User: The target is a bacterial dTDP-4-dehydrorhamnose 3,5-epimerase, and the binder is a 67-residue minibinder.

Target: MIDGLRVLPLVQHCDDRGRVMEILRQDDPHFPGFGQAYFSSIYPGVVKAWHAHQKQTDCISIIHGMAKIAFFDDRPGSPTKGKTHSLVVGEHHRVLIQIPPGVFHGFKAISPEEVLLINLPSEPYDRKNPDEIRRPWNDPSIGFDWETKFR

Starting binder: GKYSKEELEAFMAKKFGGGAKVMLKYLKEGKITIEDFLDSLFSIFIPPEKEKDLREDFREYLEEYLQ

In silico complex, binder last:
């Protein structure tokens, strides 16, 4: 487990009209502040990695499909520095994932349908000074294998 | 093991609900590893002594499932 990473269960309520799932409330004890809300998508089999932010806390939920989400901790002084971790999340494992600043993360869509995620970061995107650090998805210094054939 | 097959299946169903079948399917298809499954299963707090025993028993369960 990566230090400061939170995995919080979500409850989806279903009836004969549809479903509703609360994701993040202002009065949640884990609420980090509201910066913006956006969604993004990942086509089946695609990897989108690695991203980190210096200031924002990400609050991510997969609302459609299933994905493997992975983390890499390269933060100076972190007790989990150098560690990777992954989870399988989405329609069959509904969670909110809070990713602290400095933790690289990425996604692989593993369901046959397109993955849709919602993010509620604690900071708005600053178009003049973007708070984003990127590394290649296959970065050998991270050493995370997105292919999952054998054990 | 410390847990029966029925107890493990109840725990998995409580965590994943009907999605337990899909998670097992992904495991069998090679889309996720046993470690991915276990880390997802124990992603929410469980007392450390209980998690250790459950993880050991679940690993055996999943290894048998894959045979």
């Amino acid at each position: 487990m990566i230090d400061g990473l939170r995995v919080l269960p979500l409850v989806q309520h279903c009836d004969d009209r549809g479903r509703v799932m609360e994701i993040l409330r202002q009065d949640d004890p884990h609420f980090p502040g509201f910066g913006q809300a956006y969604f993004s998508s990942i086509y089946p089999g695609v990897v989108k990695a690695w991203h980190a932010h210096q200031k924002q806390t990400d609050c991510i939920s997969i609302i459609h499909g299933m994905a493997k989400i992975a983390f890499f901790d390269d933060r100076p002084g972190s007790p989990t520095k150098g560690k990777t971790h992954s989870l399988v999340v989405g329609e069959h494992h509904r969670v909110l994932i809070q990713i602290p600043p400095g933790v690289f993360h990425g996604f692989k869509a593993i369901s046959p349908e397109e993955v849709l995620l919602i993010n509620l970061p604690s900071e708005p995107y600053d178009r003049k000074n973007p708070d984003e650090i990127r590394r290649p998805w296959n970065d050998p210094s991270i050493g995370f294998d997105w292919e999952t054939k054998f054990r | 093991g410390k847990y029966s097959k029925e107890e493990l299946e109840a725990f998995m169903a409580k965590k994943f609900g009907g999605g337990a079948k899909v998670m097992l399917k992904y495991l069998k298809e090679g889309k996720i590893t046993i470690e991915d499954f276990l880390d997802s299963l124990f992603s929410i707090f469980i007392p450390p002594e209980k998690e250790k025993d459950l993880r050991e028993d679940f690993r055996e369960y999943l290894e048998e499932y894959l045979q």

Where do they meet?

Reply: On target strands bearing Val7, Pro9, Met66, Lys68 and His85 to Val88, and loops bearing His92, His93, Ile110 and Thr148. The binder presents its second and third helices, the end of its first and nearby loops. All structures and binding effects here are model predictions, not experimental findings.

User: Summarise what the binder replacement Gly17Asn does to binding.

Reply: Predicted binding is enhanced. Gly17, in a loop, makes no lasting contact. Asn17 rests against target His92 and hydrogen-bonds to the backbone of His93 and Arg94, probably anchoring the loop. This mutant becomes the template, the best design so far, on which further replacements are made.

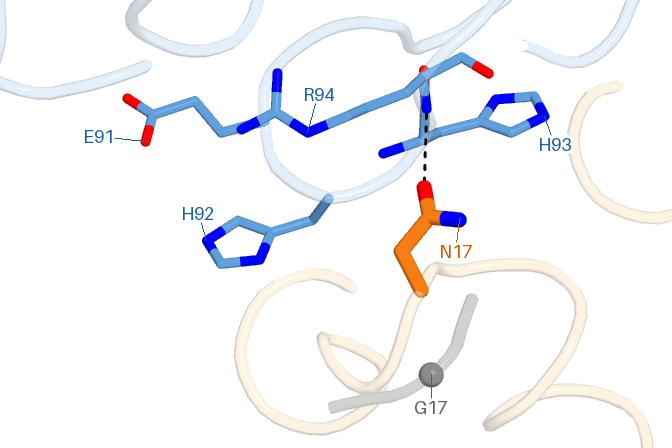
Gly17Asn beside target Glu91 to Arg94, with the old side chain gray, the new orange and target residues blue. Each close-up shows one of several predicted models, with close polar atoms joined by dashes; the discussion ignores those that don't recur across predictions.

User: Does Tyr26Arg/Ile44Tyr make the binder stick better?

Reply: No, predicted binding is far worse, with no reliable placement. In the template, Tyr26 on helix 2 covers target Met66 and Ile110, and loop residue Ile44 meets Val7 and Pro9. Charge at the first nonpolar patch or bulk at the second could be responsible.

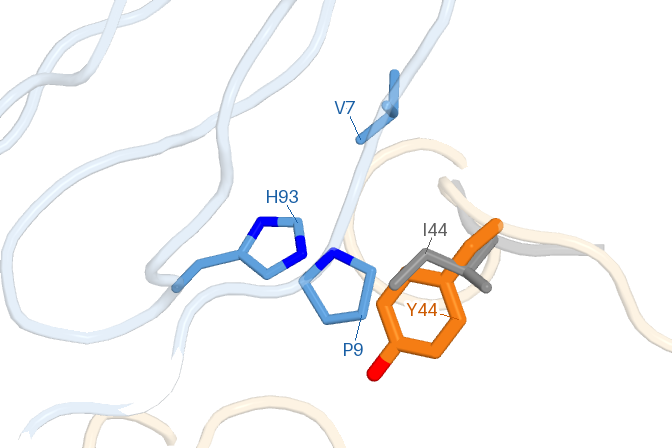
Ile44Tyr laid onto the template's pose, near target Val7, Pro9 and His93.

User: Does Thr33Trp give better affinity than the template?

Reply: No, predicted affinity is poorer. Loop residue Thr33 only grazes target Thr148, and the mutant's position is uncertain, so contacts offer little explanation.

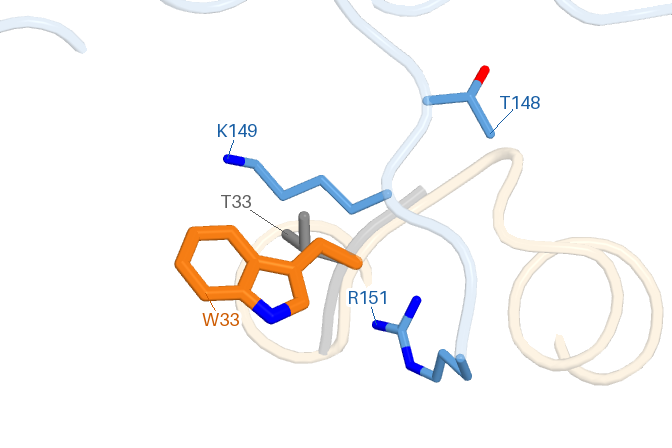
Thr33Trp near target Thr148, Lys149 and Arg151.

User: Evaluate the effect of Phe16Trp/Lys31Val on affinity.

Reply: There is no discernible predicted effect, so the template stays. In the binder's loops, Trp16 lies against target His93 as Phe16 does, while Val31 trades lysine's hydrogen bonds with Ile110 and Thr148 for nonpolar contact with Ile110. Elsewhere, binder Lys28 gains a backbone hydrogen bond to Arg151 and Ser40 loses one to His93, so the changes may cancel.

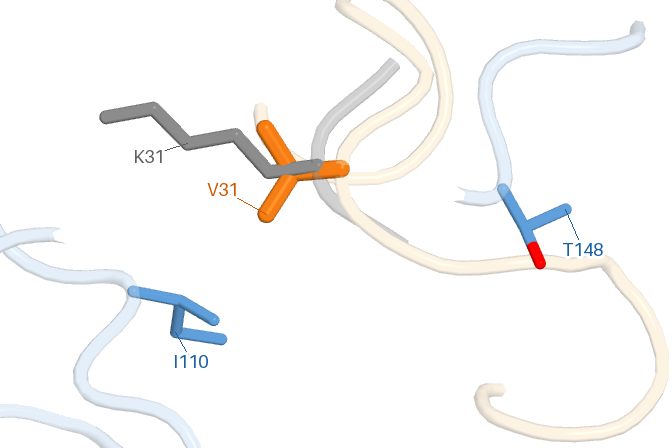
Lys31Val near target Ile110 and Thr148.

User: With Tyr26Leu/Asp36Gln, does the binder become less sticky?

Reply: Yes, much less sticky in the model, which cannot place it convincingly. Leucine removes the ring covering target Met66 and Ile110. On helix 3, Asp36 hydrogen-bonds to target Ser86 and forms a salt bridge with Lys68, which neutral glutamine cannot do. Either loss may matter.

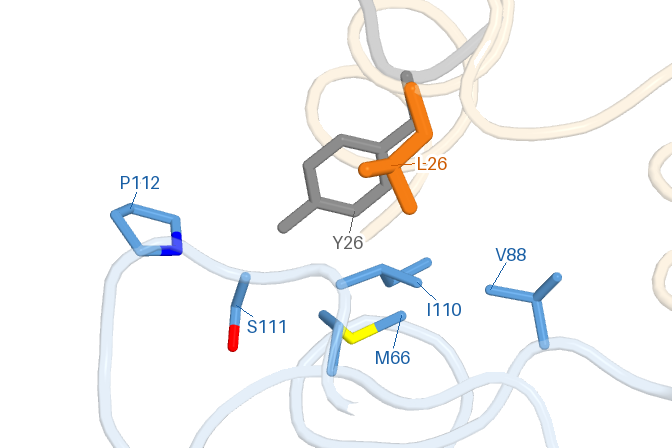
Tyr26Leu laid onto the template's pose, near target Met66, Val88 and Ile110.

User: Summarise the consequence of Met23Ser/Ile32Leu.

Reply: Predicted binding is greatly reduced, and the docking is unreliable. Met23 on helix 2 and Ile32 in the following loop both press on target Val88. Shortening one and reshaping the other plausibly spoils that hydrophobic cluster.

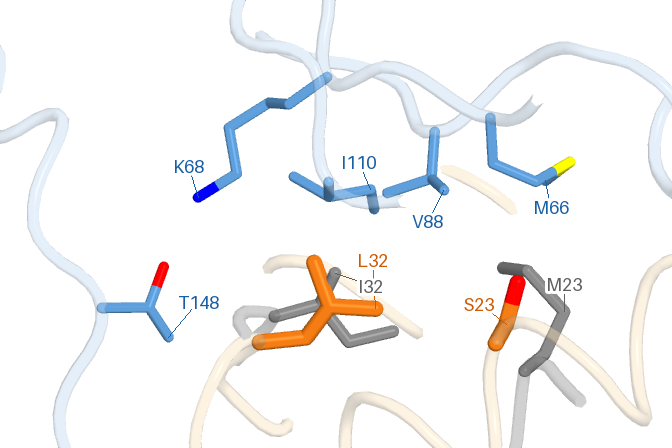
Met23Ser/Ile32Leu laid onto the template's pose, around target Met66, Val88 and Ile110.

User: Does Phe16Ile/Leu27Trp improve binding?

Reply: No, computed binding is far worse, without a dependable arrangement. Isoleucine removes the aromatic ring lying against target His93. Leu27 has no persistent target contact, though tryptophan might crowd helix 2. The two effects cannot be separated.

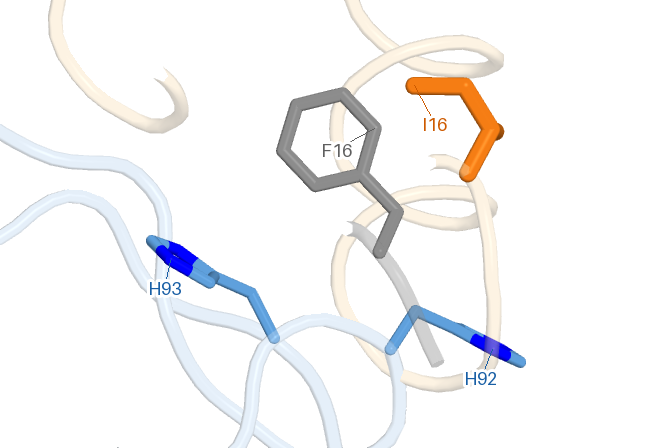
Phe16Ile laid onto the template's pose, beside target His92 and His93.

User: Does Val22Pro/Ile32Met beat the template's affinity?

Reply: Yes, predicted affinity is better, and this becomes the template. Pro22 on helix 2 keeps valine's contact with target His92, and Met32 keeps isoleucine's with Val88. Binder Met23 now reaches His92, Tyr26 reaches Ser111, and Asn17 adds a backbone hydrogen bond with His92, although Lys31 loses its bond to Ile110. The pair seems to seat the binder more snugly.

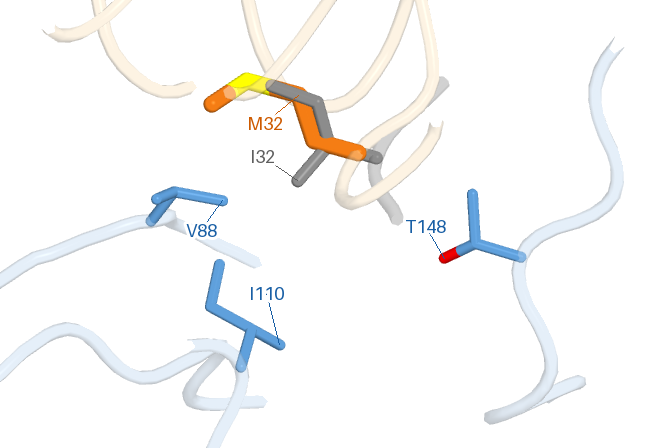
Ile32Met near target Val88, Ile110 and Thr148.

User: Evaluate Ile44Asn.

Reply: Predicted affinity increases. Ile44 simply touches target Pro9. Asn44 keeps that contact and hydrogen-bonds to the backbone of Val7, suggesting that an amide suits this stretch of strand. Binder Lys15 also gains contact with His93. The mutant is the new template.

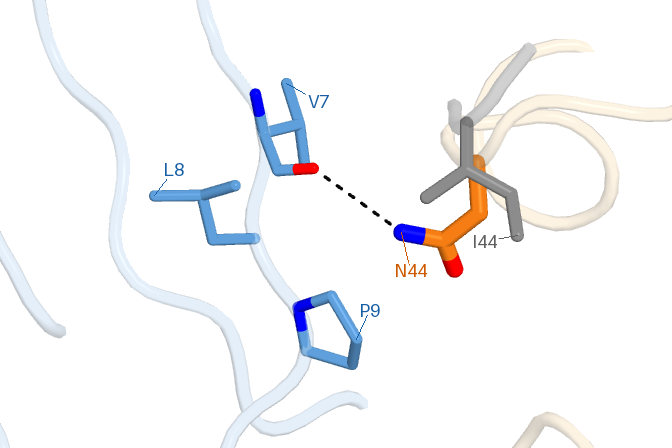
Ile44Asn beside target Val7, Leu8 and Pro9.

User: Is the binder less sticky with Ser43Ile?

Reply: Yes, it is predicted to be less sticky. Loop residue Ser43 touches target Val7. Isoleucine reaches Met1 and Leu87 as well, but binder Asn44 loses Pro9. The extra bulk may displace the loop.

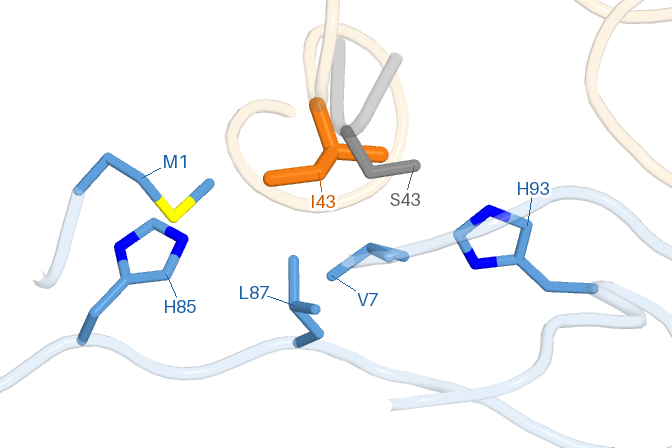
Ser43Ile near target Met1, Val7 and Leu87.

User: Summarise what Met23Tyr does.

Reply: Predicted binding is sharply reduced. Tyrosine keeps methionine's contacts with target Val88 and His92, adds Met66 and His93, and hydrogen-bonds to the Val88 backbone. These gains do not explain the drop; perhaps the rigid ring fits less comfortably than a flexible chain.

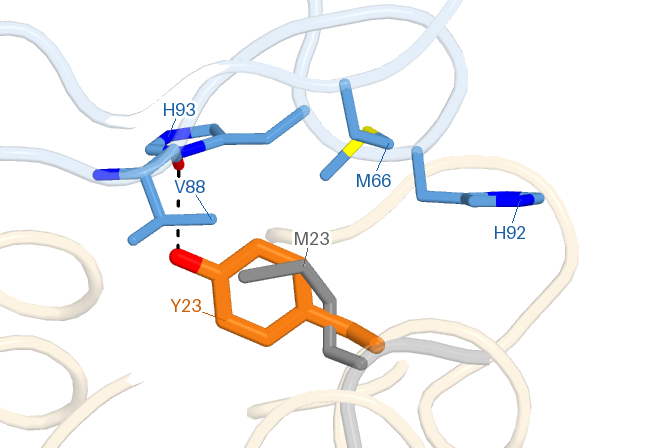
Met23Tyr among target Met66, Val88, His92 and His93.

User: Does Phe16Leu/Met23Gln help the binder stick?

Reply: No, modelled binding is far worse, and no trustworthy complex emerges. Leucine removes the ring against target His93, while glutamine puts a polar amide where methionine meets Val88 and His92. Either could be costly.

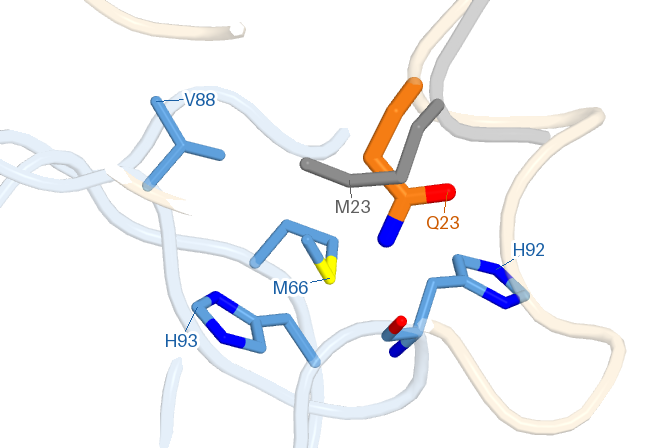
Met23Gln laid onto the template's pose, near target Val88, His92 and His93.

User: Does Met32Leu give better affinity than the template?

Reply: No, predicted affinity is much poorer. Leucine still touches target Val88, but binder Lys31 loses its contact with Ile110. Since isoleucine serves in earlier templates, the trouble may be leucine's particular shape rather than branching itself.

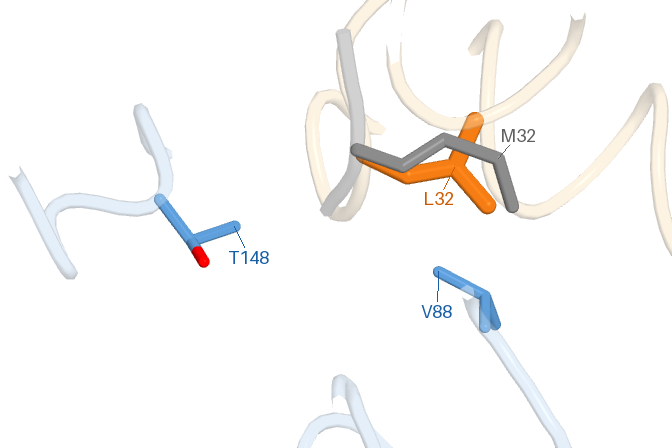
Met32Leu near target Val88 and Thr148.

User: Evaluate Lys15Glu/Ser43Met.

Reply: Computed affinity decreases steeply, leaving the binder's placement in doubt. Lys15 on helix 1 leans on target His93, and glutamate reverses its charge. Methionine adds bulk beside Val7, where isoleucine is already unfavorable. Both may contribute.

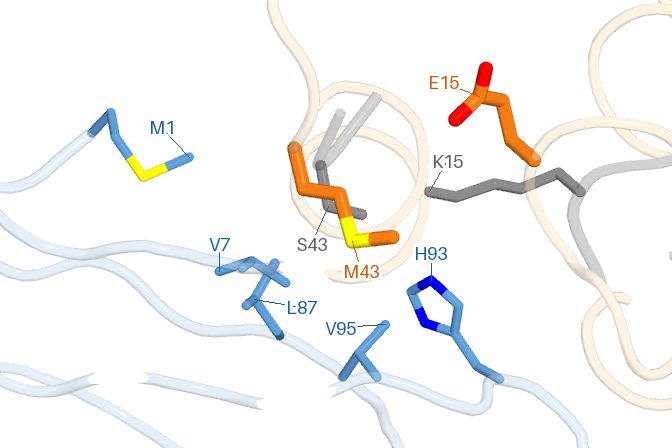
Lys15Glu/Ser43Met near target Val7, Leu87 and His93.

User: Does Met23Asn/Lys31Leu leave the binder less sticky?

Reply: Yes, far less sticky by prediction, with no settled position. Asparagine is short and polar, probably a poor substitute for methionine against target Val88 and His92. Leucine also replaces the long lysine chain resting on Ile110, so the cause is ambiguous.

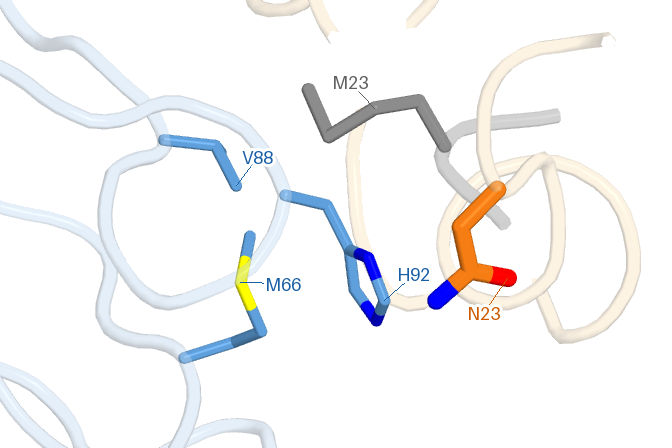
Met23Asn laid onto the template's pose, near target Met66, Val88 and His92.

User: Summarise the effect of Lys31Leu/Ile34Trp.

Reply: Predicted binding is greatly reduced, and the complex is again uncertain. Lys31 touches target Ile110, whereas Ile34 on helix 3 has no regular target contact, so tryptophan might disturb the binder's fold. Leu31 is suspect in both its mutants but never appears alone.

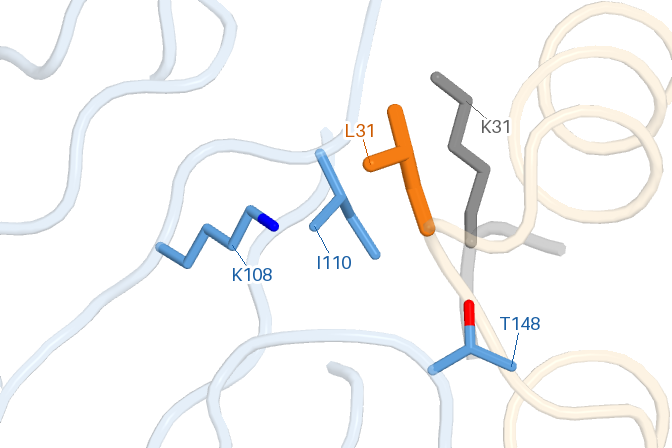
Lys31Leu near target Lys108, Ile110 and Thr148.

User: Does Asp36Glu/Asp39Asn make it stick better?

Reply: Yes, predicted binding improves, and the pair is kept. On helix 3, the longer Glu36 retains the salt bridge with target Lys68 and the hydrogen bond to Ser86, and now nestles against both. Asn39 keeps aspartate's contact with His85 and adds a hydrogen bond to the Ser86 backbone. Together these apparently outweigh the loss of binder Asn44's bond to Val7.

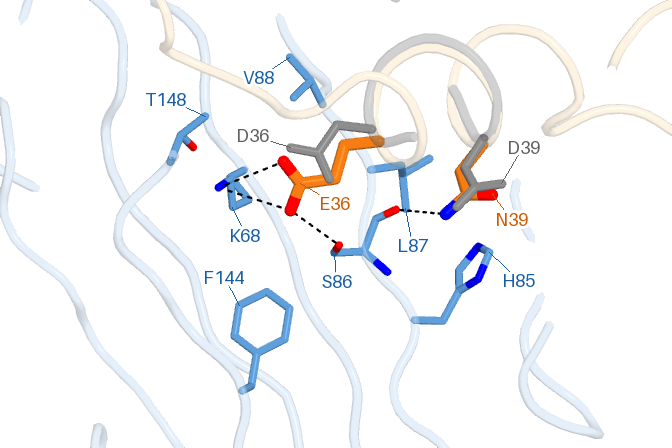
Asp36Glu/Asp39Asn near target Lys68, His85 and Ser86.

User: Which design is best overall?

Reply: The one carrying Gly17Asn/Val22Pro/Ile32Met/Asp36Glu/Asp39Asn/Ile44Asn. It is predicted to bind far better than the start, with a confidently modelled interface.

Final binder: GKYSKEELEAFMAKKFNGGAKPMLKYLKEGKMTIEEFLNSLFSNFIPPEKEKDLREDFREYLEEYLQ

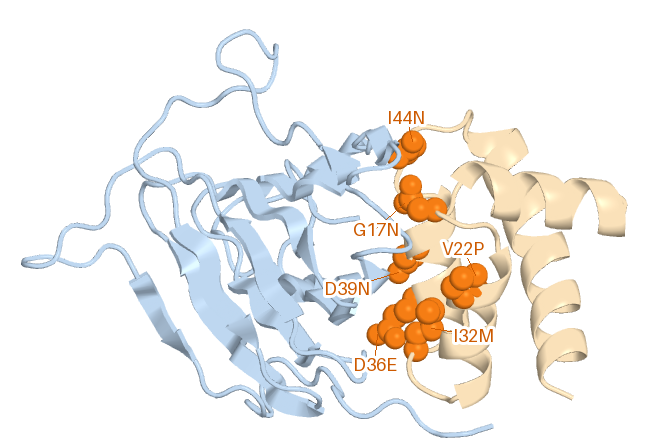
The final complex, with the target pale blue, the binder pale orange and side chains that differ from the start as orange spheres.

User: What does this target want from a binder?

Reply: The predictions favor a closely fitted hydrophobic center: binder Met23 and Met32 on target Val88, and Tyr26 across Met66 and Ile110, with Lys31 alongside. Target His92 and His93 are met by Lys15, an aromatic ring at 16 and compact Pro22.

Around that center, they favor polar groups that reach the target's backbone: binder Asn17 at His93 and Arg94, Asn39 at Ser86, and Ser40 at Val88. They also favor an acid at 36 facing target Lys68, a small serine at 43 and asparagine at 44 beside Pro9.

The clearest things to avoid are tyrosine at 23, leucine at 32, tryptophan at 33 and isoleucine at 43. Polar residues at 23, loss of the rings at 16 or 26, leucine at 31 and tryptophan at 27 or 34 also look unfavorable, though only paired replacements support that. Extra contacts alone do not ensure better predicted binding.